The target is a putative quinol monooxygenase from Alphaproteobacteria.

Target sequence: MSAIVHVVAVLETKPGTRDAVLAAFADNLPAVLAEKGCLKYVPTVDTETSAAPYGPDTIVVIEEWETQGDLDAHAVAPHMAKFSQRIGDHIIGRRIHVMTQA

Starting design, a 77-residue minibinder: NRLERRISYFQEQMEILKNLDEEDRKEYAELLKELKESLEERIKELEEEGDEEDEEYLLFLKYTIEFVRYFIRYFSQ

Predicted complex (target, then binder):
């Protein structure tokens, strides 16, 4: 049994653009959820009461994929290319952490 | 089972979108029509290939496309 692939993607947005990026995530979400092997895909932001907030310009995407191959296919899917073009001018930093259960 | 969980998760995420205002609803309906066409092509490809390893995914897509059709109608009012 292959282990589920966990992803934590930390996106830094230009000040004032986070809502536009979140709207792009919402528009893309049905396509991502329909991908082979997509078990979870959740754009998140800090709670109002976070003791250690990422900040007002950060989006953390929490994901789960059945296999590495499924994650690799996700990265090159046509809807992801369109999504990337839509948000590219808003993103100033990306960190993608691919993780497995300890 | 995992198939039921994926289908339910998809439906739950789509239900959240019912609260969109009129302008966002029209835009979303068009995005869903594009998705529907993509899913139709994918379903056809998987049926023609007939690979056993894709049977669960194919079934997932067949349920998912029905929700997509429903939400296209809902958002297109």
């Amino acid at each position: 049994m292959s282990a589920i692939v966990h992803v934590v993607a930390v996106l830094e947005t230009k000040p004032g653009t986070r809502d536009a990026v979140l709207a792009a995530f919402a528009d893309n979400l049905p396509a991502v959820l329909a991908e082979k092997g997509c078990l979870k895909y959740v754009p998140t932001v800090d709670t109002e009461t976070s003791a250690a907030p990422y900040g007002p310009d950060t989006i953390v995407v929490i994901e789960e994929w059945e296999t590495q191959g499924d994650l690799d296919a996700h990265a090159v899917a046509p809807h992801m290319a369109k999504f990337s073009q839509r948000i590219g001018d808003h993103i100033i930093g990306r960190r993608i952490h691919v993780m497995t259960q300890a | 089972n995992r198939l039921e969980r994926r289908i339910s998760y998809f439906q739950e995420q789509m239900e959240i979108l019912k609260n969109l205002d009129e302008e966002d609803r029209k835009e979303y309906a068009e995005l869903l029509k594009e998705l529907k066409e993509s899913l139709e092509e994918r379903i056809k490809e998987l049926e023609e290939e007939g690979d056993e390893e894709d049977e669960e995914y194919l079934l997932f897509l067949k349920y998912t496309i029905e929700f997509v059709r429903y939400f296209i109608r809902y958002f297109s009012q």

Every structure and binding outcome here is a prediction from a modelled interface, not a measurement.

With Tyr28→Met + Tyr74→Trp in place, the binder was predicted to bind far better. Tyr28, in its second helix, had hydrogen-bonded to the backbone of target Ala26 and rested against Asp27 and Pro30; methionine only grazed them. Position 74 had no lasting contact either way. Binder Leu17 now reached target Pro30, so the flexible methionine may have let the helices settle closer, though the contacts hardly explain so large a gain. Both mutations were kept.

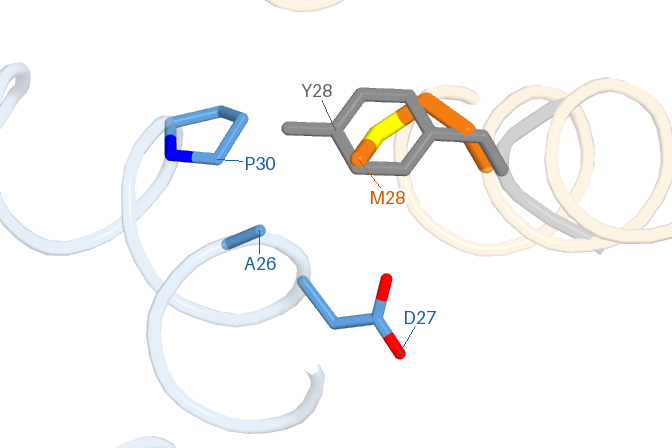
Tyr28→Met beside target Ala26, Asp27 and Pro30, with the old side chain gray, the new one orange and the target's residues blue. Throughout, dashed lines are the polar contacts of just the one model drawn; some don't hold up in repeat predictions, and the text doesn't count them.

Compared with the best design so far, the binder carrying Asp54→Gly + Phe60→Tyr + Leu61→Val showed a large loss of predicted affinity. No reliable complex emerged. In the binder's third helix, Asp54 had formed a salt bridge with target Lys36, Phe60 had covered Ala34, and Leu61 had brushed it. Glycine cannot pair with a charge and tends to weaken helices, while tyrosine brings a hydroxyl to a nonpolar contact; either could have contributed.

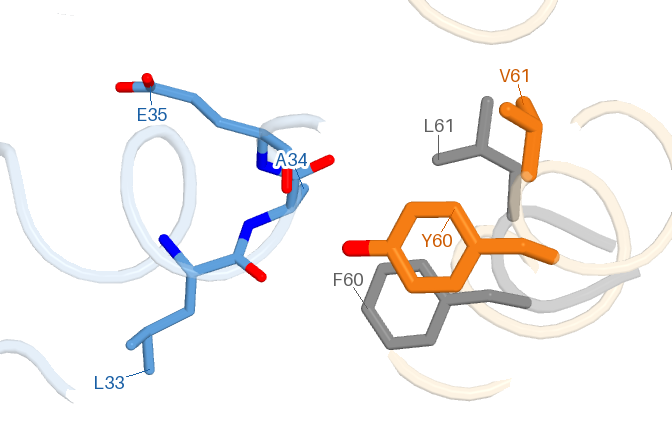
Phe60→Tyr and Leu61→Val, laid onto the earlier design's pose, with target Leu33, Ala34 and Glu35.

Glu23→Val + Glu49→Ala + Tyr63→Ile made the binder a tighter one in the model. None of the old side chains had held the target steadily, and only the new Val23, in a binder loop, came near it, skimming Ala26 and Asp27. Binder Met28 now lay against target Asp27 and Pro30. Removing a negative charge near Asp27 may have helped, but no mutation was tested alone. All three were carried forward.

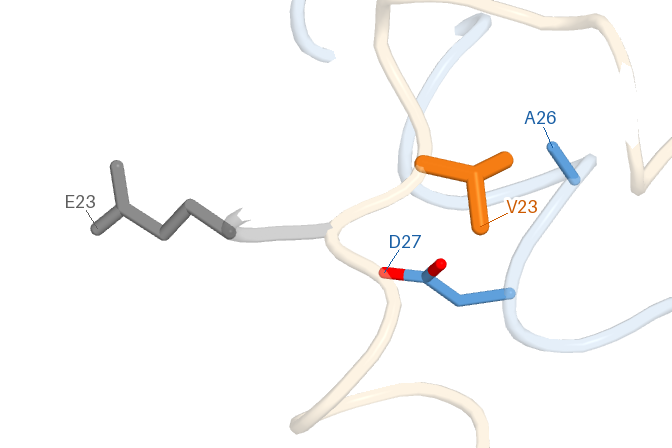
Glu23→Val near target Ala26 and Asp27, with the old binder laid onto the new pose.

Between the best design so far and the Arg6→Phe + Leu31→Met + Glu34→Lys variant, the better predicted binder was the former, by far. The variant could not be placed with confidence. Arg6, in the binder's first helix, had hydrogen-bonded to the backbone of target Glu35 and Cys38, which a phenylalanine side chain cannot do. Binder Leu31 had leaned on target Asp27, and the new Lys34 put a positive charge where glutamate had been just within reach of target Lys82.

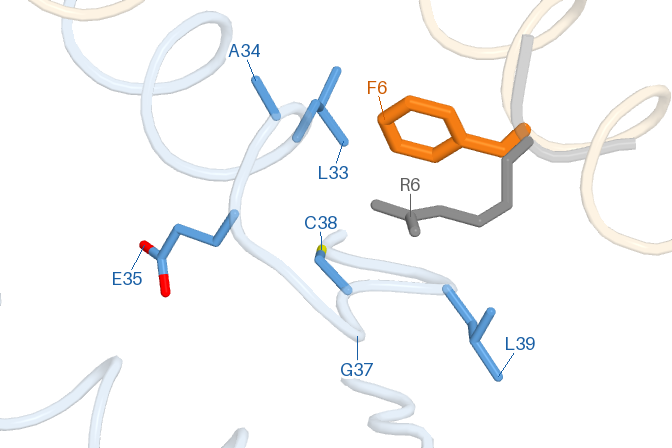
Arg6→Phe with target Leu33, Ala34, Glu35, Gly37, Cys38 and Leu39.

For predicted binding, Leu35→Val + Tyr57→Met was strongly detrimental, leaving no trustworthy pose. Binder Leu35 had covered target Pro30 and Ala31, while Tyr57 had lain along Glu35 and Lys36 and hydrogen-bonded to the backbone of Ala34 and Lys36. Valine has less reach and methionine lacks the hydroxyl, so the pair probably weakened the hold on both the target's helix and the loop after it.

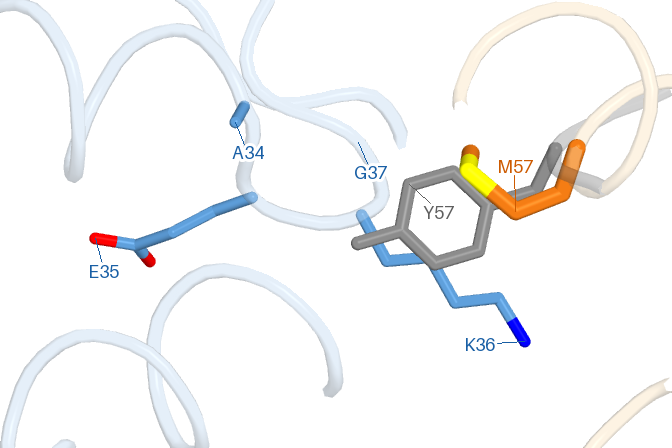
Tyr57→Met, laid onto the earlier design's pose, with target Ala34, Glu35, Lys36 and Gly37.

In the next step, the Phe10→Tyr + Glu22→Lys variant was predicted to perform on par with the best design so far. Tyr10, in the first helix, preserved the ring's contact with target Pro30 and Leu33, extended it to Ala34 and added a hydrogen bond to the Pro30 backbone. Lys22, in the binder's loop, touched target Leu22 as well as Ala23. The new hydrogen bond may only have repaid the cost of taking a hydroxyl out of water. Neither mutation was kept.

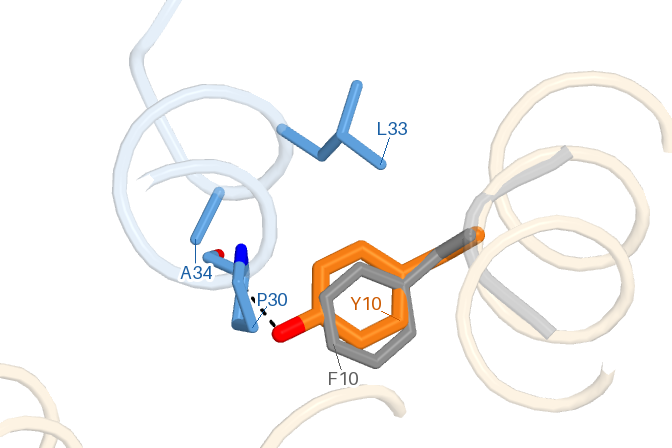
Phe10→Tyr against target Pro30, Leu33 and Ala34.

With Glu27→Pro + Leu32→Ser, the binder was expected to bind worse. Proline removed the repulsion between binder Glu27 and target Asp27, but serine gave up Leu32's contact with target Pro30. Binder Phe10 and Met28 also slipped off Pro30. Despite new contacts elsewhere, uncovering that nonpolar ring probably mattered, and proline may have disturbed the binder's second helix.

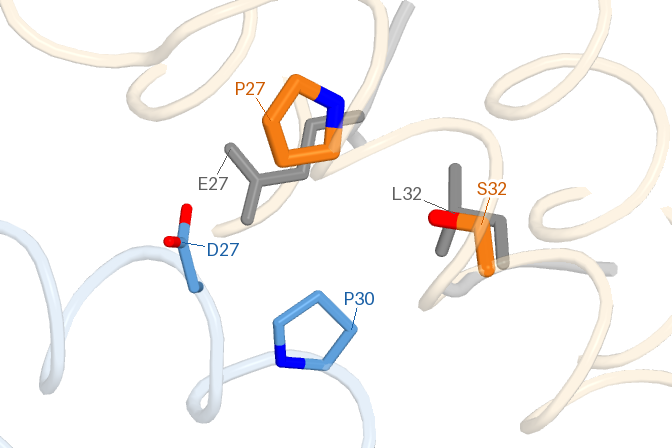
Glu27→Pro and Leu32→Ser near target Asp27 and Pro30.

Relative to the best design so far, Val23→Ile + Leu32→Phe + Phe60→Tyr brought a steep drop in computed affinity. Ile23 lost valine's faint contact, and Phe32 still met target Pro30, although binder Met28 no longer did. Tyr60 exchanged packing on target Ala34 for a hydrogen bond to the Leu33 backbone. Tyr60 had now appeared in two poor variants, hinting that Ala34 is better served by a plain nonpolar ring.

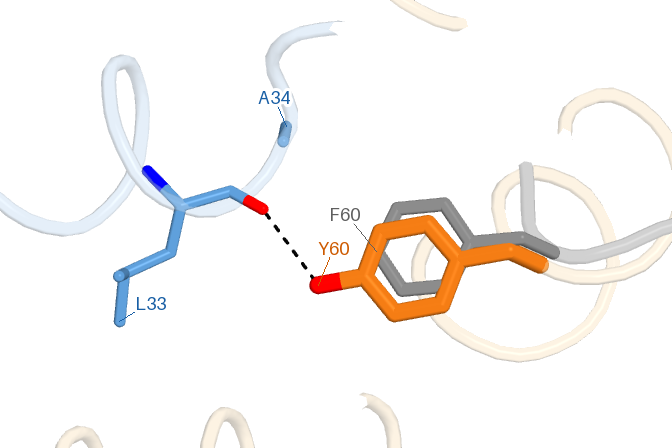
Phe60→Tyr beside target Leu33 and Ala34.

Leu31→Ser + Ile65→Val left the modelled binding neither tighter nor looser. Ser31 scarcely reached target Asp27, and position 65 stayed off the interface. Binder Met28 lost its packing, while binder Leu17 found target Leu29 and binder Glu27 paired with target Arg86. These shifts may have cancelled, and Leu31 appeared dispensable. The mutations were not retained.

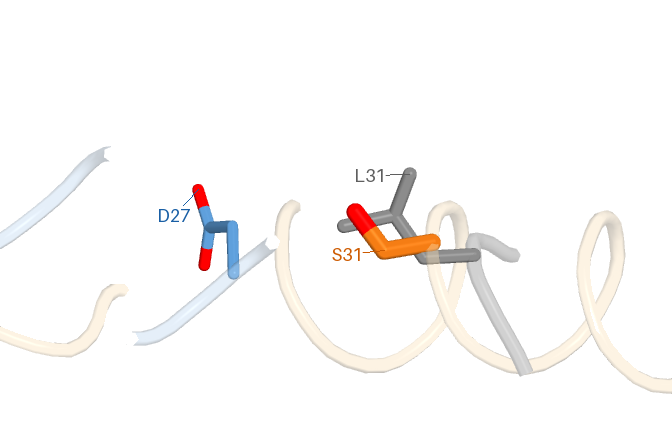
Leu31→Ser next to target Asp27.

Of the best design so far and the Met14→Ala + Leu61→Trp variant, the prediction heavily favored the existing design. The variant had no dependable pose. Met14, in the first helix, had been part of the nonpolar cover over target Pro30, which alanine is probably too short to supply. Tryptophan may also have been too bulky where Leu61 had just skimmed target Ala34.

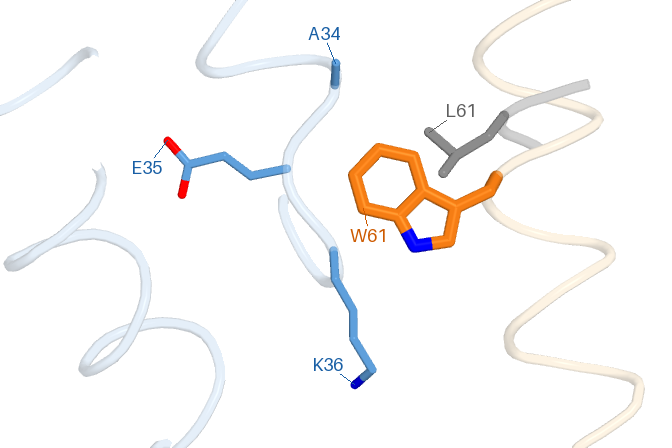
Leu61→Trp with target Ala34, Glu35 and Lys36.

Arg6→Lys + Leu20→Asn + Glu22→Leu was beneficial for predicted binding. Lys6 kept the hydrogen bonds to the backbone of target Glu35 and Cys38 and added one to Leu33; its compact charged tip seems to suit the carbonyls where the target's helix ends. In the binder's loop, Leu22 spread across target Asp19, Leu22 and Ala23, where glutamate had met only Ala23, and Asn20 stayed marginal near Ala26. Binder Tyr9 also gained contact with target Leu39. The credit could not be divided, and all three mutations were adopted.

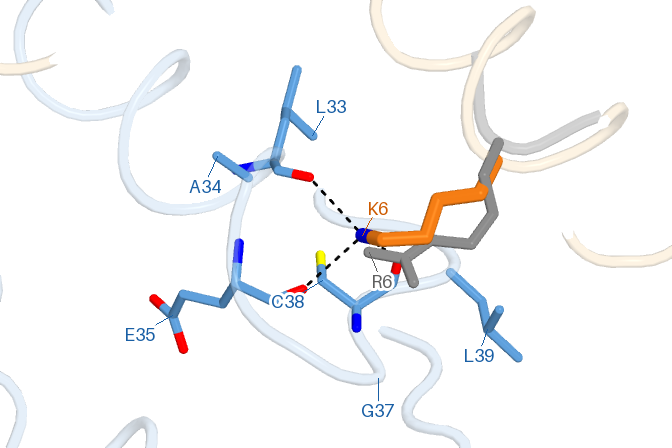
Arg6→Lys among target Leu33, Ala34, Glu35, Gly37, Cys38 and Leu39.

The Tyr9→Phe + Phe10→Glu + Leu22→Tyr variant performed far worse in the model than the best design so far, and its placement was uncertain. Binder Tyr9 had rested on target Leu33, Leu39 and Lys40 and hydrogen-bonded to the backbone of Tyr41, in a strand. Phenylalanine lacks the hydroxyl for that bond, and Glu10 put a charge where a ring had covered target Pro30 and Leu33. Either seems costly, and Tyr22 also altered the loop's contact with the target helix.

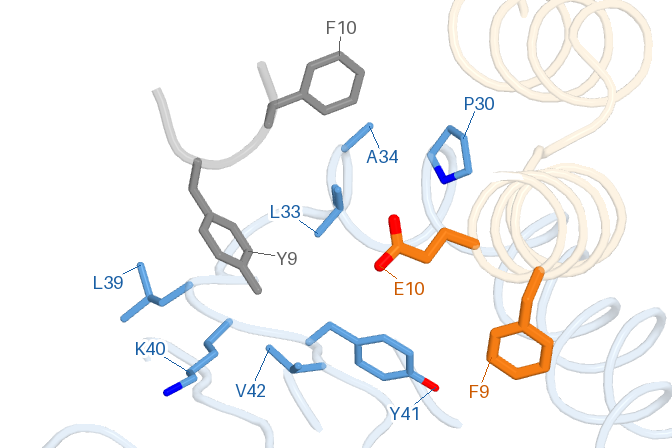
Tyr9→Phe and Phe10→Glu, laid onto the earlier design's pose, with target Pro30, Leu33, Ala34 and Leu39 through Val42.

Once Leu17→Lys + Leu22→Met was introduced, the binder was predicted to bind much worse, and no convincing complex formed. Leu17, in the first helix, had sat on target Ala26 and Pro30, which offer a lysine no compensating charge. That seems the likelier cause, since methionine kept binder position 22 nonpolar and lysine had earlier been tolerated there.

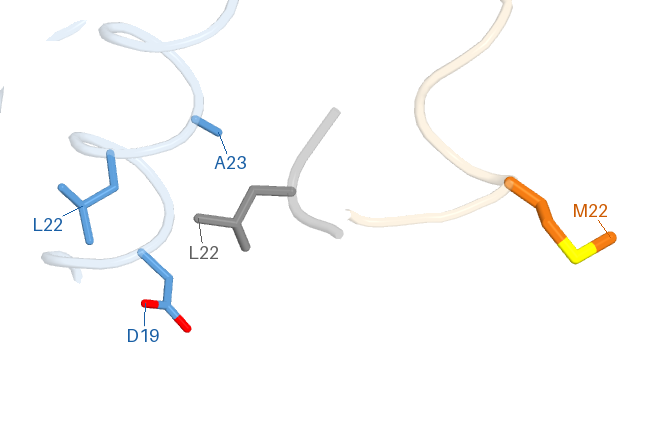
Leu22→Met, laid onto the earlier design's pose, with target Asp19, Leu22 and Ala23.

Set against the best design so far, the binder carrying Phe10→Ile + Gln13→Met + Phe60→His lost a great deal of predicted affinity. Ile10 no longer held target Pro30 and Leu33, although Met13 extended from Leu33 to Leu29 and Val42. His60 stayed on target Ala34 and hydrogen-bonded to the Leu33 backbone. Binder Lys6 left its backbone partners for a salt bridge with target Glu66. The added contacts apparently could not replace the ring at position 10 and the lysine's anchoring.

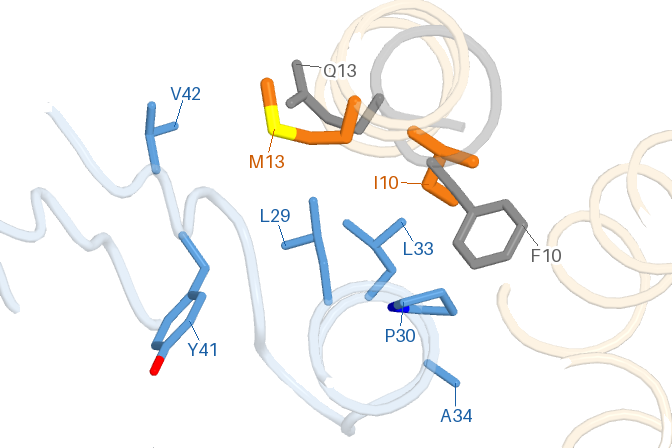
Gln13→Met and Phe10→Ile with target Leu29, Pro30, Leu33, Ala34, Tyr41 and Val42.

Gln13→His + Tyr57→Gln + Leu61→Phe made for a looser binder in the prediction. His13 still met target Leu33, and Phe61 remained at the fringe of Ala34. Gln57 touched target Lys36 but lost the tyrosine's backbone hydrogen bonds and its contact with Glu35, and binder Lys6 again turned toward target Glu66. A weaker grip on the target's loop from both residues is a plausible explanation.

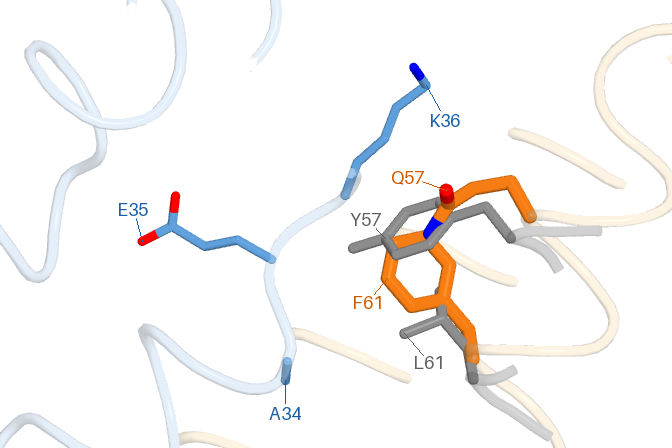
Tyr57→Gln and Leu61→Phe beside target Ala34, Glu35 and Lys36.

Between the best design so far and the Lys6→Ile + Met28→Ala + Tyr57→Phe variant, the stronger computed binder was the former, by a wide margin. The variant found no secure pose. Neither Ile6 nor Phe57 has a side chain that can hydrogen-bond to the target backbone between Leu33 and Cys38, and Ala28 cut back the side chain that had covered target Asp27 and Pro30. Phe57 alone would have tested the hydroxyl, but here the effects were mixed.

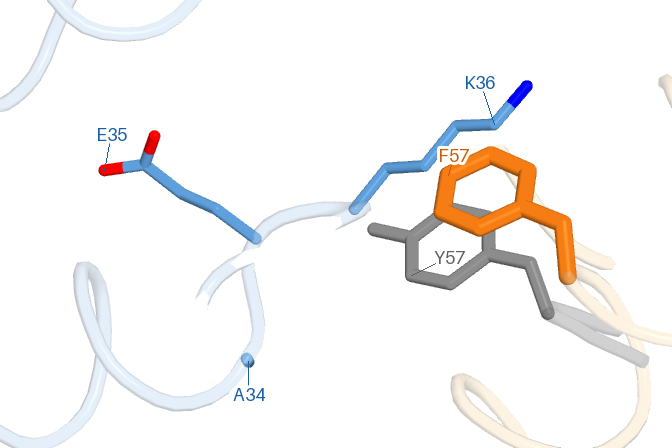
Tyr57→Phe, laid onto the earlier design's pose, with target Ala34, Glu35 and Lys36.

For modelled binding, Lys6→Phe + Leu39→Tyr was detrimental. Phe6 lay against target Gly37, Cys38, Leu39 and Glu66, and the binder's Tyr39, in the second helix, made firmer contact with target Ala34. However, the lysine's hydrogen bonds were gone, binder Tyr57 lost its bond to the target Lys36 backbone, and binder Phe10 left target Pro30. Extra packing seemed a poor substitute for satisfying the loop's backbone.

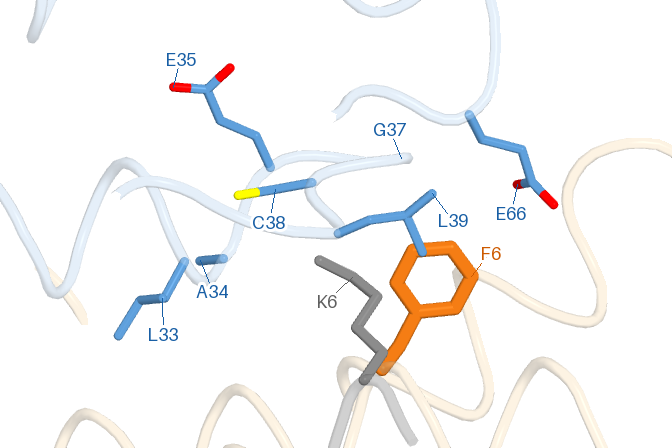
Lys6→Phe with target Leu33, Ala34, Glu35, Gly37, Cys38, Leu39 and Glu66.

The Glu27→Arg + Asp54→Gln + Leu61→Ile variant was predicted to match the best design so far. Arg27 turned the repulsion with target Asp27 into a salt bridge but came close to target Arg86, another positive charge. Gln54 touched target Lys36 without the former salt bridge, Ile61 stayed peripheral, and binder Lys6 traded its backbone bonds for target Glu66. Gains and losses may have balanced, and the mutations were set aside.

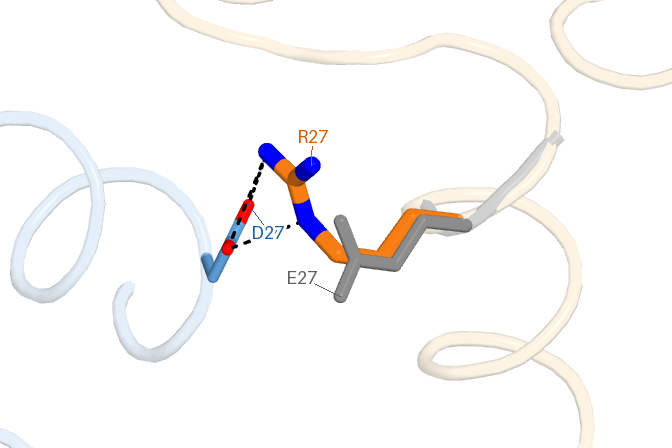
Glu27→Arg beside target Asp27.

With Lys6→Ile + Gln13→Ile + Glu27→Phe in place, the binder was expected to bind far worse, with no credible pose. Ile6 again removed the hydrogen-bond donor facing the target's loop. Ile13 put a branched side chain where glutamine had met target Leu33, and Phe27 placed a nonpolar ring near target Asp27. The first mutation fitted a recurring pattern, though the others may have shared the cost.

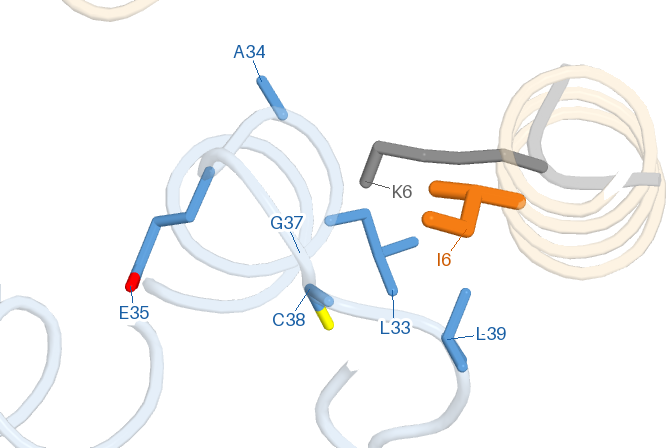
Lys6→Ile, laid onto the earlier design's pose, with target Leu33, Ala34, Glu35, Gly37, Cys38 and Leu39.

The best design overall came from the Arg6→Lys + Leu20→Asn + Glu22→Leu step and also carried Glu23→Val + Tyr28→Met + Glu49→Ala + Tyr63→Ile + Tyr74→Trp. It was predicted to bind far better than the starting design, through a confidently modelled interface.

Final sequence: NRLERKISYFQEQMEILKNNDLVDRKEMAELLKELKESLEERIKELEEAGDEEDEEYLLFLKITIEFVRYFIRWFSQ

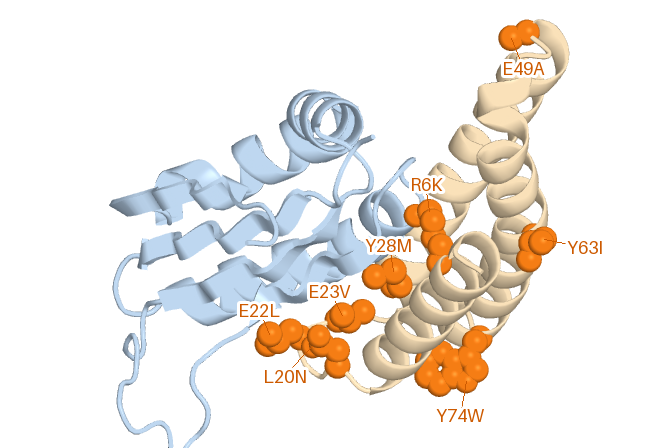
The whole final complex, with the target pale blue, the binder pale orange and the side chains that differ from the start as orange spheres.

The predictions favor a binder that covers the target's helix around Pro30, Leu33 and Ala34 with nonpolar side chains. Here that meant an aromatic ring at binder position 10, methionine at 14 and 28, leucine at 17, 32 and 35, and phenylalanine at 60. Leucine at binder position 22 extended the cover toward target Ala23, and Gln13 bordered target Leu33.

Beyond the helix, they favor hydrogen bonds to the target's backbone: lysine, or arginine, at binder position 6 for the Glu35–Cys38 loop, tyrosine at 57 for Ala34 and Lys36, and tyrosine at 9 for Tyr41. Binder Arg2 and Asp54 added salt bridges to target Glu66 and Lys36, although Asp54, like Leu31, could be replaced in a variant with no net predicted loss.

The changes to avoid, by these predictions, are nonpolar residues at binder position 6, loss of Tyr57, polar rings at 60, and shortened or charged side chains over target Pro30. Because the mutations always came in groups, these preferences are inferences, firmest where several variants agreed.